# Side-chain changes in an antibody Fv against flagellar protein FliT

The target is flagellar protein FliT from Alcaligenaceae, possibly a single domain of it: MAQAPTALLSRYEELHSLVKAMLLAAQRDNWEFFMDLGPRYITLAEELTSASAIPTETADRERCAELLEQVLQLDTEIRELADQQLVQIRQQIAQTRREQKLNRTYGRHPQPA

The starting Fv, numbered sequentially along each chain: VH: EVQLVESGGGLMRPGGSLKLSCAASGFTFGSYRMSWVRQTPEKRLEWVAYIRDDGSRKYYADTEKGRFTISRDNAKNTLYLQLSSLKIEDTAMYYCVRPAETSSGRYYWGQGTSVTVSS VL: DIKMTQSPSSMYASLGERVTFTCKASQDIVNLLSWFQQRPGKSPKTLIYRASNLKDGVPSRFSGSGSGQDYSLTISSLEYEDMGVYFCLQGIDILHTFGGGTKLELK

Predicted structure:
Amino acid sequence: MAQAPTALLSRYEELHSLVKAMLLAAQRDNWEFFMDLGPRYITLAEELTSASAIPTETADRERCAELLEQVLQLDTEIRELADQQLVQIRQQIAQTRREQKLNRTYGRHPQPA
Amino acid sequence: EVQLVESGGGLMRPGGSLKLSCAASGFTFGSYRMSWVRQTPEKRLEWVAYIRDDGSRKYYADTEKGRFTISRDNAKNTLYLQLSSLKIEDTAMYYCVRPAETSSGRYYWGQGTSVTVSS
Amino acid sequence: DIKMTQSPSSMYASLGERVTFTCKASQDIVNLLSWFQQRPGKSPKTLIYRASNLKDGVPSRFSGSGSGQDYSLTISSLEYEDMGVYFCLQGIDILHTFGGGTKLELK
Repeated sequence: MAQAPTALLSRYEELHSLVKAMLLAAQRDNWEFFMDLGPRYITLAEELTSASAIPTETADRERCAELLEQVLQLDTEIRELADQQLVQIRQQIAQTRREQKLNRTYGRHPQPA
Repeated sequence: EVQLVESGGGLMRPGGSLKLSCAASGFTFGSYRMSWVRQTPEKRLEWVAYIRDDGSRKYYADTEKGRFTISRDNAKNTLYLQLSSLKIEDTAMYYCVRPAETSSGRYYWGQGTSVTVSS
Repeated sequence: DIKMTQSPSSMYASLGERVTFTCKASQDIVNLLSWFQQRPGKSPKTLIYRASNLKDGVPSRFSGSGSGQDYSLTISSLEYEDMGVYFCLQGIDILHTFGGGTKLELK
């Protein structure tokens, strides 16, 4: 008889889906959507890493461990992409400050993007 | 309740210019990203432009090639789309859209304003 | 660009019939897919978000399924008010991409 996933297993599956969506958003340079997903990902990750979030069924424990391992791998990839984006943003901020300083000294504000 | 009301459409000749407006109400307009979407006479939907809540980032479909400008006035709760160098292919119903923000999936659409470009 | 391909382009069906529309993405979009209904003369409205979640107020005869690149919208028992065009939409890019639409007409 087929059984529905337990509530706990379903939450691990949600966490895995969130991290996959966040990685895809980052890879496609959609940081707006990435940031939209972040709070739910953090909240769910904190809930599921507490000591009380351990499934009792052996098959569920094995599946949740697999999902968590995948989540951690994808999280690492996300962090690498986010670090690259932060470097690019910091470089863009520094260039904009130089341009704004020149504009304040000599002329008009830059055109909007 | 969220309401989006577009205006400013009309009949234009190729090469002309037109400014569309969208009056927003029922929500804190300045806190939301906004977009323009158009529907061609063949009924295809195309995302045209996107603007961040504070106006600091704007994105355009490649088909516009710099002919369109999205802007907003948060004090007036109004979104704009400046259409320039109009082509016959720009003929469409233009919708003001508040895209879904999180995973909620809640898109809000106006009723549209019609733009017809013909010689 | 992520291309969204809908089929069929149009369909005739009888009241009470079960109908299914399909949407194929050119790559895995990780269930970031919405379904919209556009009745004649009206703006589109959301039916399904994140592939399978029914928006509040949408009748339960609508359901969404699929994963990866392949997604489906099903109406379990067609009603008269279900006439219109149905669109899928990928929500992963900042400029979203619609499918070409499926026009549903009653026999």

All structures and binding outcomes here are computational predictions, and none comes from an assay.

## Light-chain Val30Ala and Ile94Leu

Versus the starting design, this candidate is predicted to bind worse. In CDR-L1, Ala30 touches target Lys20, Ala21 and Leu24, as valine does. In CDR-L3, Leu94 inherits isoleucine's place against target Asn30. With the partners unchanged, the contacts do not explain the loss.

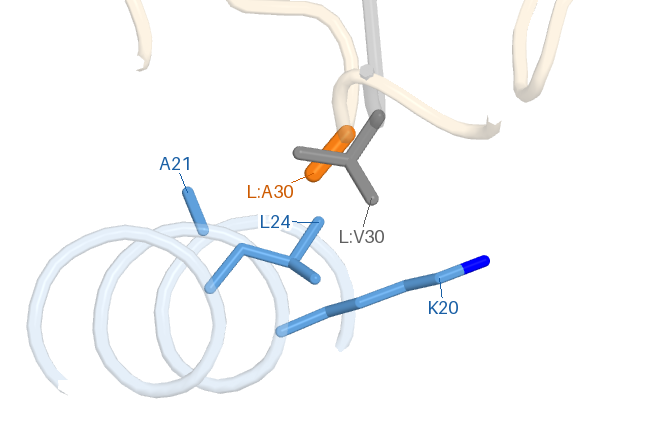
Light-chain Val30Ala beside target Lys20, Ala21 and Leu24, with the old side chain gray, the new one orange and target residues blue. These views use one predicted model apiece and draw its polar contacts as dashes; the text follows the consensus of the predictions, so the two can differ.

## Heavy-chain Arg33His and light-chain Asp93His

These changes bring a large predicted regression from the best design so far, still the starting one. Heavy-chain Arg33 in CDR-H1 forms salt bridges with target Glu32 and Asp36, and light-chain Asp93 in CDR-L3 pairs with target Arg28. Mostly neutral histidines would probably sustain neither pairing, though the candidate cannot be placed reliably on the target.

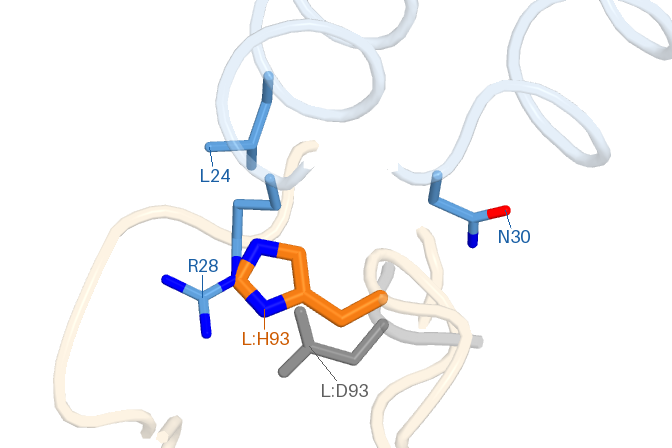
Light-chain Asp93His laid onto the earlier pose, near target Leu24, Arg28 and Asn30.

## Heavy-chain Gly30Ser with light-chain Val30Ala and Ile92Met

With these changes, the binder is predicted to hold the target more tightly. In CDR-L3, Met92 keeps isoleucine's contacts with target Leu24, Ala25 and Phe33 and reaches Ala21, giving up Arg28 and a backbone hydrogen bond to Asn30. Flexible methionine plausibly suits this nonpolar, helical surface.

Light-chain Ala30 leaves target Leu24, stays against Lys20 and Ala21, and gains a backbone hydrogen bond to Ser17. Heavy-chain position 30 has no steady contact before or after, but heavy-chain Arg57 and Tyr59 now engage target Glu32. No change can be credited alone, and all three are carried forward.

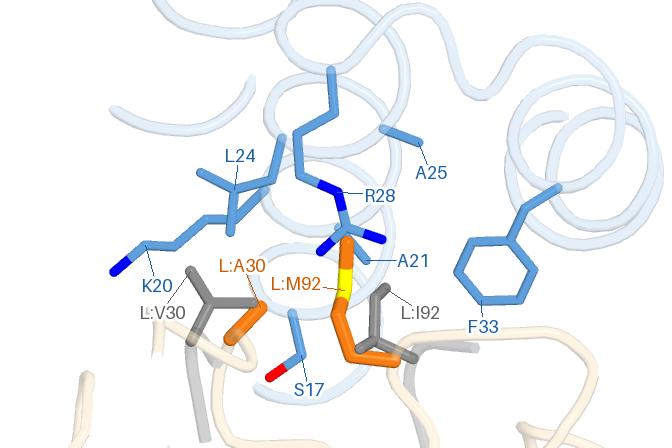
Light-chain Ile92Met and Val30Ala near target Ala21, Leu24, Ala25 and Phe33, with the old binder laid onto the new pose.

## Heavy-chain Glu101Thr with light-chain Ala30Val and Met92Phe

Versus the best design so far, this candidate is predicted to bind far worse. Threonine cannot replace the salt bridge from heavy-chain Glu101, in CDR-H3, to target Arg40. Valine and rigid phenylalanine may also crowd the surface around target Ala21, but no dependable pose emerges to show this.

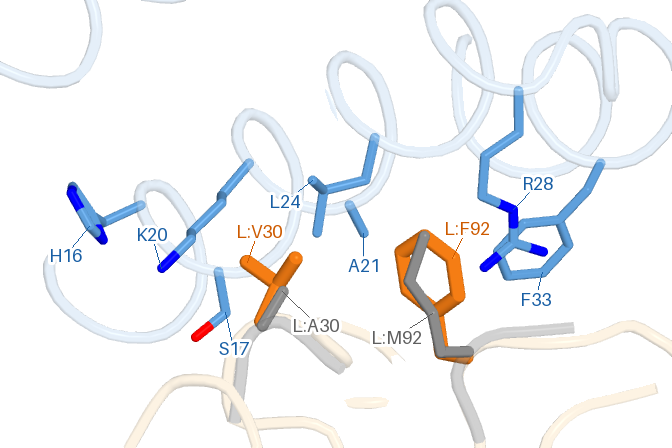
Light-chain Met92Phe and Ala30Val laid onto the earlier pose, near target Lys20, Ala21, Leu24 and Phe33.

## Heavy-chain Arg33Lys and Arg52Lys with light-chain Leu32Glu

The prediction here is a large step back from the best design so far. Heavy-chain Lys33 preserves the salt bridge to target Asp36, and Lys52 in CDR-H2 rests against target Glu32, which arginine only grazes. Light-chain Leu32 lies loosely by target Ser17 and Ala21, whereas Glu32 meets target Phe33. Putting a charge against that nonpolar ring may be costly. Light-chain Asp93 also loses its hydrogen bond to target Asn30.

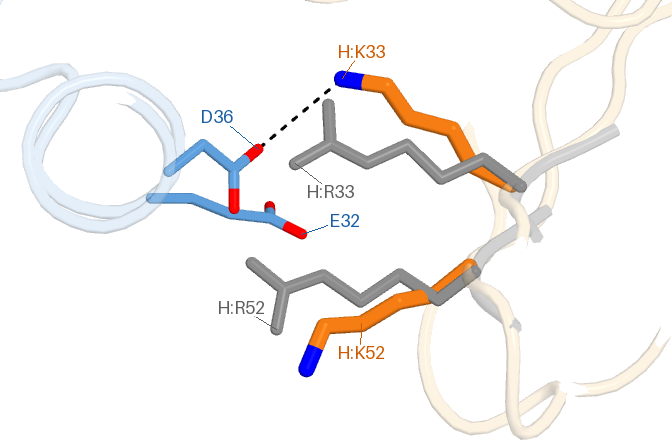
Heavy-chain Arg33Lys and Arg52Lys near target Glu32 and Asp36, with the old binder laid onto the new pose.

## Heavy-chain Tyr50His with light-chain Asp28Gly and Leu32Ile

This binder is expected to hold the target much more loosely, and its position is uncertain. Heavy-chain Tyr50 only brushes target Asp36, and light-chain Leu32 is similarly peripheral. Light-chain Asp28 in CDR-L1, however, forms a salt bridge with target Lys20 and lies against Leu24. Glycine removes that side chain, a plausible source of the loss.

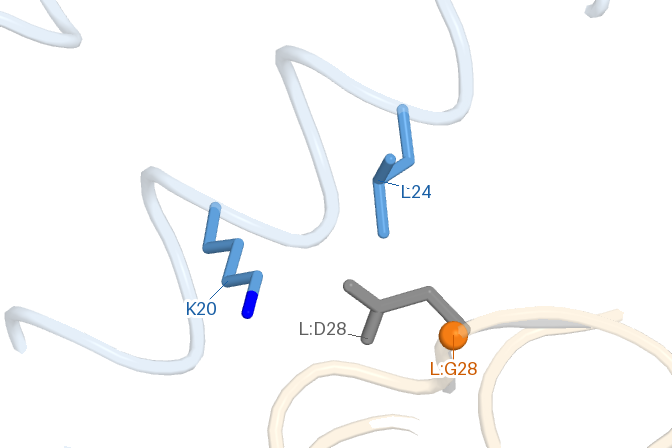
Light-chain Asp28Gly laid onto the earlier pose, near target Lys20 and Leu24.

## Light-chain Gly91Arg and Ile94Gly

Compared with the best design so far, this pair is predicted to bind worse. The CDR-L3 positions trade roles at target Phe33: Arg91 presses on a ring that glycine hardly reaches, while Gly94 gives up most of isoleucine's contact. The pose shifts, and light-chain Asp28 leaves target Leu24. Arginine seems a poor substitute for the lost hydrophobic cover.

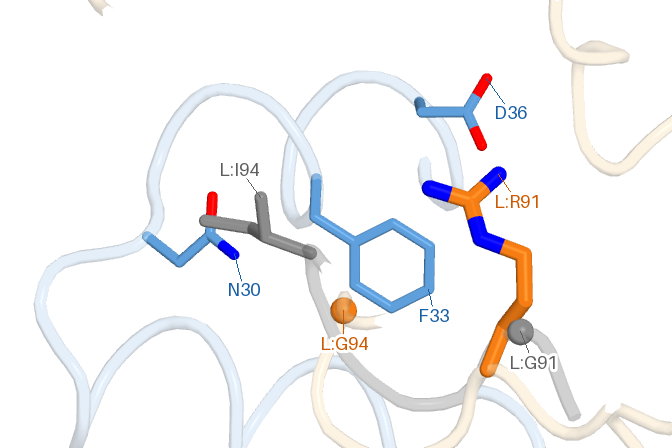
Light-chain Ile94Gly and Gly91Arg near target Asn30, Phe33 and Asp36, with the old binder laid onto the new pose.

## Light-chain Gln27Leu and Asn31Thr

These CDR-L1 changes produce a steep predicted decline from the best design so far. Gln27 lies along target Arg28 and hydrogen-bonds to it, while nonpolar Leu27 touches target Leu24 instead. Thr31 turns asparagine's faint contact with target Ser17 into a hydrogen bond. That gain apparently fails to offset the lost bond and lost packing at target Glu14 and Glu32.

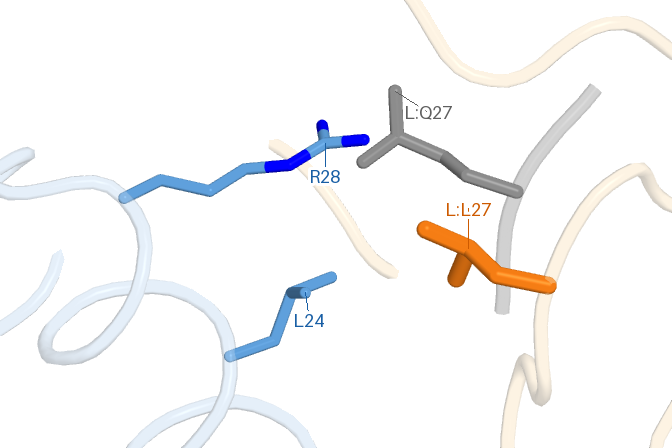
Light-chain Gln27Leu beside target Leu24 and Arg28.

## Heavy-chain Arg33Asn and light-chain Lys55Glu

With this pair, the binder is predicted to grip the target more tightly. Heavy-chain Arg33 pairs with target Asp36 but also sits near the like charge of target Arg40. Asn33 has no steady contact, so relief from repulsion may outweigh the lost salt bridge. Light-chain position 55, in CDR-L2, stays clear of the target, although its charge reversal could act at a distance. The effects cannot be separated, and both changes are carried forward.

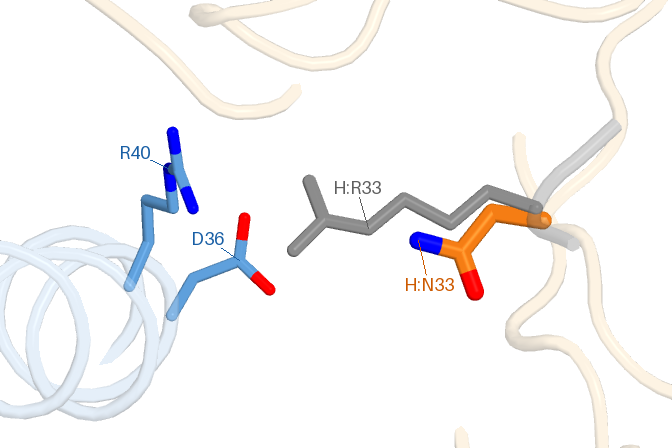
Heavy-chain Arg33Asn near target Asp36 and Arg40.

## Light-chain Gln27Lys, Asp28Tyr and Met92Ile

Versus the updated best design so far, this candidate is predicted to bind far worse, in a different pose. Lys27 replaces a hydrogen bond to target Arg28 with a like charge. Tyr28 touches target Lys20 and Leu24 but lacks aspartate's salt bridge. Ile92 loses target Ala21 while regaining the backbone bond to Asn30. Poorer charge matching is a likely contributor.

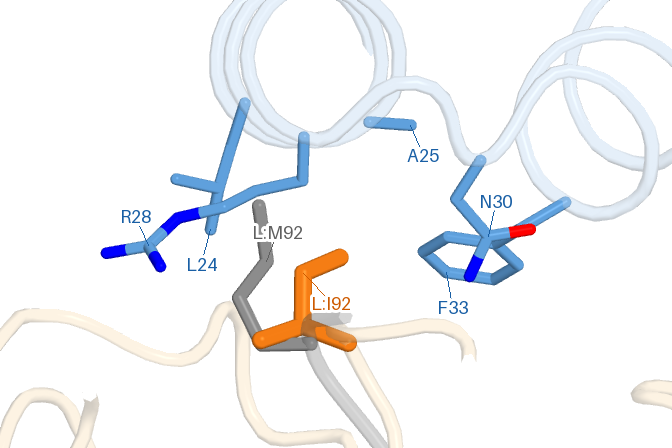
Light-chain Met92Ile near target Leu24, Ala25, Asn30 and Phe33, with the old binder laid onto the new pose.

## Light-chain Ala30Val and Gly91Arg

The modelled result is a large regression from the best design so far. Arg91 again presses on target Phe33, but the binder sits differently: Val30 leaves alanine's site at target Lys20 and Ala21 for Glu14, Ser17 and Leu18, with a backbone bond to Arg40. Enlarging both small residues may prevent the earlier fit.

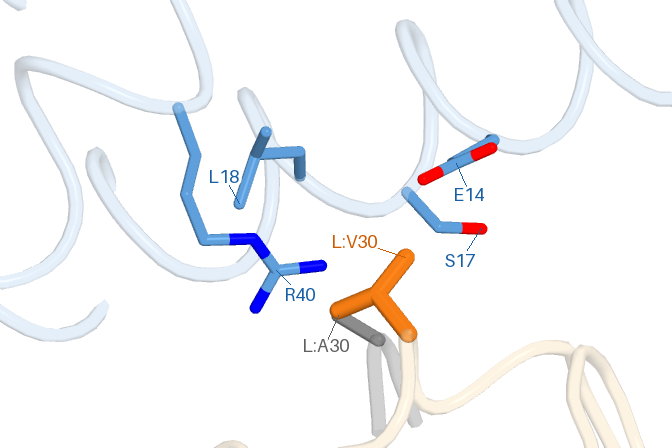
Light-chain Ala30Val near target Glu14, Ser17, Leu18 and Arg40, with the old binder laid onto the new pose.

## Heavy-chain Ser103Trp and light-chain Asp93Arg

This binder is predicted to hold the target far more loosely. In CDR-H3, serine only skims target Glu14 and Arg40, whereas Trp103 hydrogen-bonds to Glu14 and spreads over Ser17, Leu18, Ala21 and Arg40. Light-chain Arg93, meanwhile, loses aspartate's hydrogen bond to target Asn30 and brings positive charge to the region of target Arg28. That may be the cost, though an awkward tryptophan fit is not excluded.

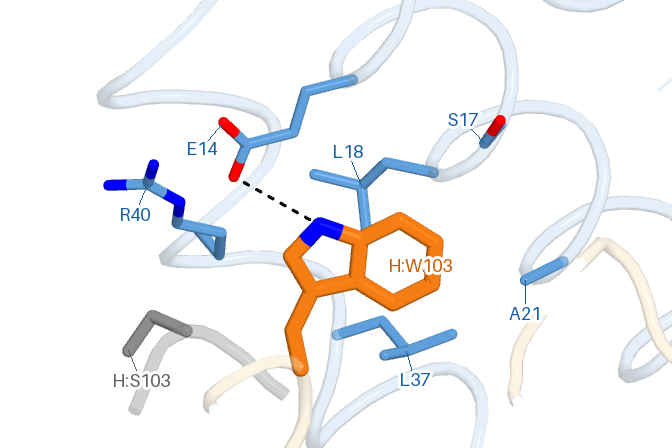
Heavy-chain Ser103Trp near target Glu14, Leu18, Ala21 and Arg40, with the old binder laid onto the new pose.

## Heavy-chain Tyr50Asn with light-chain Asp93Ile and Ile94Leu

Against the best design so far, predicted binding is far worse, and no trustworthy pose is found. The changes shorten heavy-chain Tyr50 near target Asp36 and reshape light-chain Ile94 against target Glu32 and Phe33. Isoleucine at light-chain 93 cannot supply aspartate's side-chain hydrogen bond to target Asn30, which may matter more.

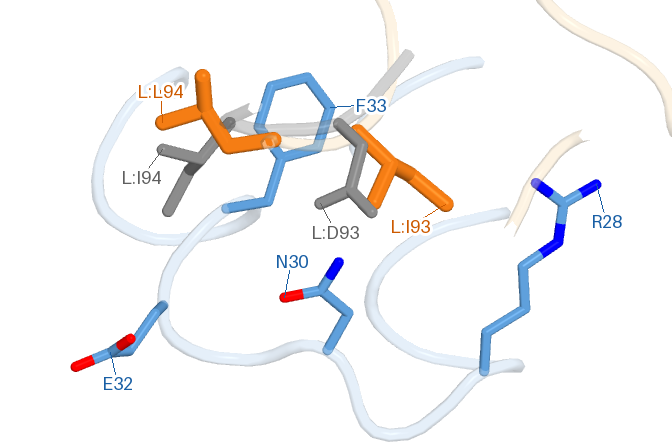
Light-chain Ile94Leu and Asp93Ile laid onto the earlier pose, near target Arg28, Asn30, Glu32 and Phe33.

## Heavy-chain Arg52Lys and light-chain Asp93Arg

This pair marks a large predicted setback from the best design so far. Heavy-chain Arg52 now forms a salt bridge with target Asp36, and lysine keeps the charge but not the geometry. Light-chain Arg93 again displaces the acidic partner of target Asn30. Either could be responsible, and the new contacts cannot be resolved.

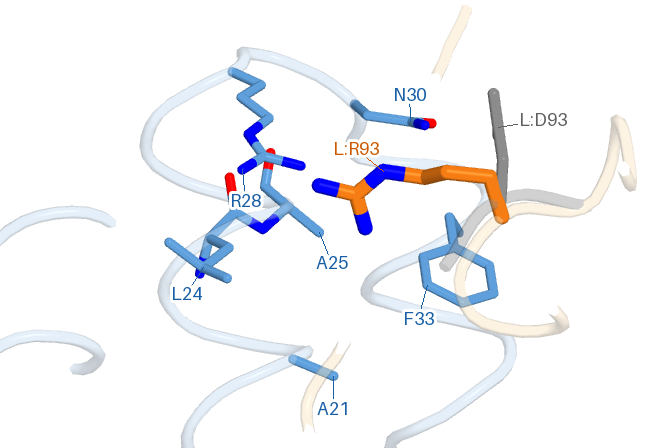
Light-chain Asp93Arg laid onto the earlier pose, near target Leu24, Arg28, Asn30 and Phe33.

## Light-chain Gly91Val and Met92Tyr

With these changes, the binder is expected to attach much more weakly, in another pose. Val91, like glycine, scarcely reaches target Phe33. Tyr92 abandons methionine's contacts with target Ala25 and Phe33, lying on Lys20, Ala21 and Leu24 and hydrogen-bonding to the Ser17 backbone. The ring may fit methionine's site poorly.

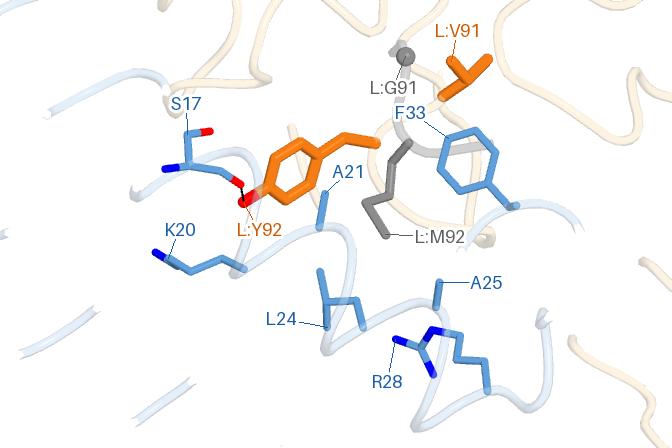
Light-chain Met92Tyr and Gly91Val near target Ser17, Ala21, Leu24 and Phe33.

## Light-chain Asp28Thr, Asp93Asn and Ile94Ala

Versus the best design so far, this candidate is predicted to bind far worse, without a credible pose. Thr28 removes the charge that pairs with target Lys20, Asn93 neutralizes the partner of target Asn30, and Ala94 shortens the side chain covering target Glu32 and Phe33. These losses may add up.

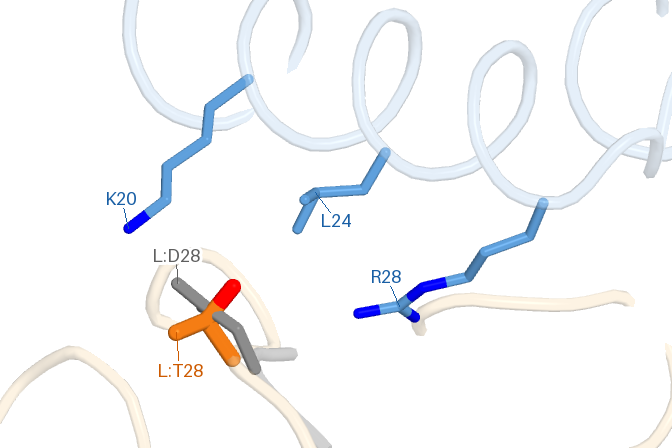
Light-chain Asp28Thr laid onto the earlier pose, near target Lys20, Leu24 and Arg28.

## Heavy-chain Thr102Gly with light-chain Tyr49Phe and Ile94Leu

The prediction shows essentially no difference from the best design so far, which is retained. Heavy-chain position 102 stays marginal near target Leu18, and light-chain framework position 49 has no steady contact. Light-chain Leu94 keeps target Glu32 and Phe33 and adds Asp36, while heavy-chain Tyr50 gains a hydrogen bond to Asp36. Leucine appears tolerable in this setting, but the added contacts bring no net gain.

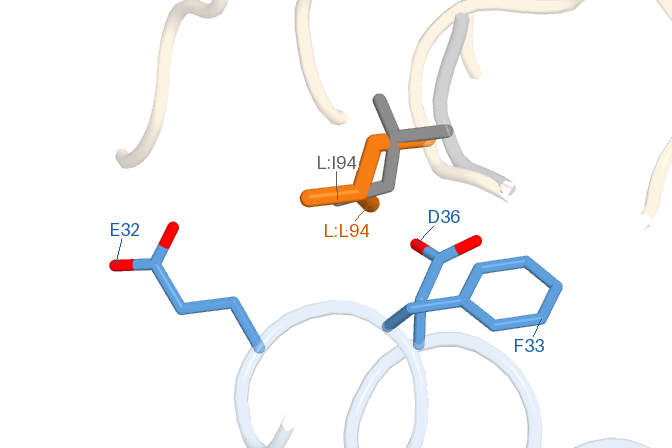
Light-chain Ile94Leu beside target Glu32, Phe33 and Asp36.

## What the predictions favor against FliT

The best design overall carries heavy-chain Gly30Ser and Arg33Asn with light-chain Val30Ala, Lys55Glu and Ile92Met. It is predicted to bind far better than the start, with moderate confidence in its interface.

Its sequence is: VH: EVQLVESGGGLMRPGGSLKLSCAASGFTFSSYNMSWVRQTPEKRLEWVAYIRDDGSRKYYADTEKGRFTISRDNAKNTLYLQLSSLKIEDTAMYYCVRPAETSSGRYYWGQGTSVTVSS VL: DIKMTQSPSSMYASLGERVTFTCKASQDIANLLSWFQQRPGKSPKTLIYRASNLEDGVPSRFSGSGSGQDYSLTISSLEYEDMGVYFCLQGMDILHTFGGGTKLELK

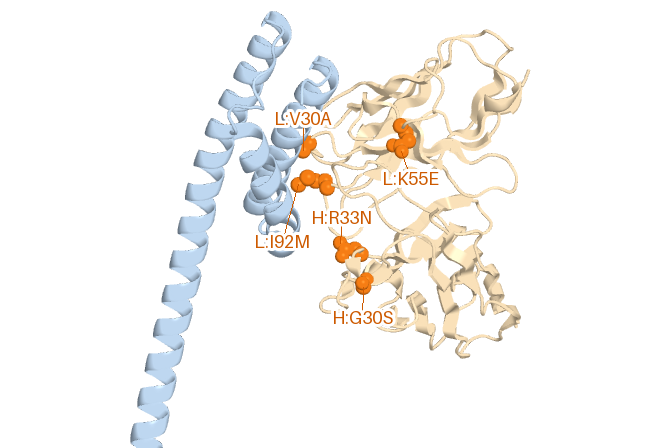
The final complex, with the target pale blue, the binder pale orange and side chains that differ from the start as orange spheres.

Every candidate combines changes, so preferences at single positions remain inferences. On target Ala21, Leu24, Ala25 and Phe33, the predictions favor flexible methionine at light-chain 92, supported by small Ala30 and Gly91 and a branched hydrophobic residue at 94.

Around this patch, they favor complementary polar groups: light-chain Asp28 for target Lys20, Gln27 for target Arg28 and Asp93 for target Asn30. Heavy-chain Arg52 and Arg57 pair with target Asp36 and Glu32 respectively, while neutral asparagine at heavy-chain 33 avoids a like charge beside target Arg40.

The predictions argue against aromatic rings at light-chain 92, bulk at 91, loss of the aspartates at 28 and 93, and positive charge near target Arg28. Extra contacts are not expected to be enough when this pattern of shape and charge is disturbed.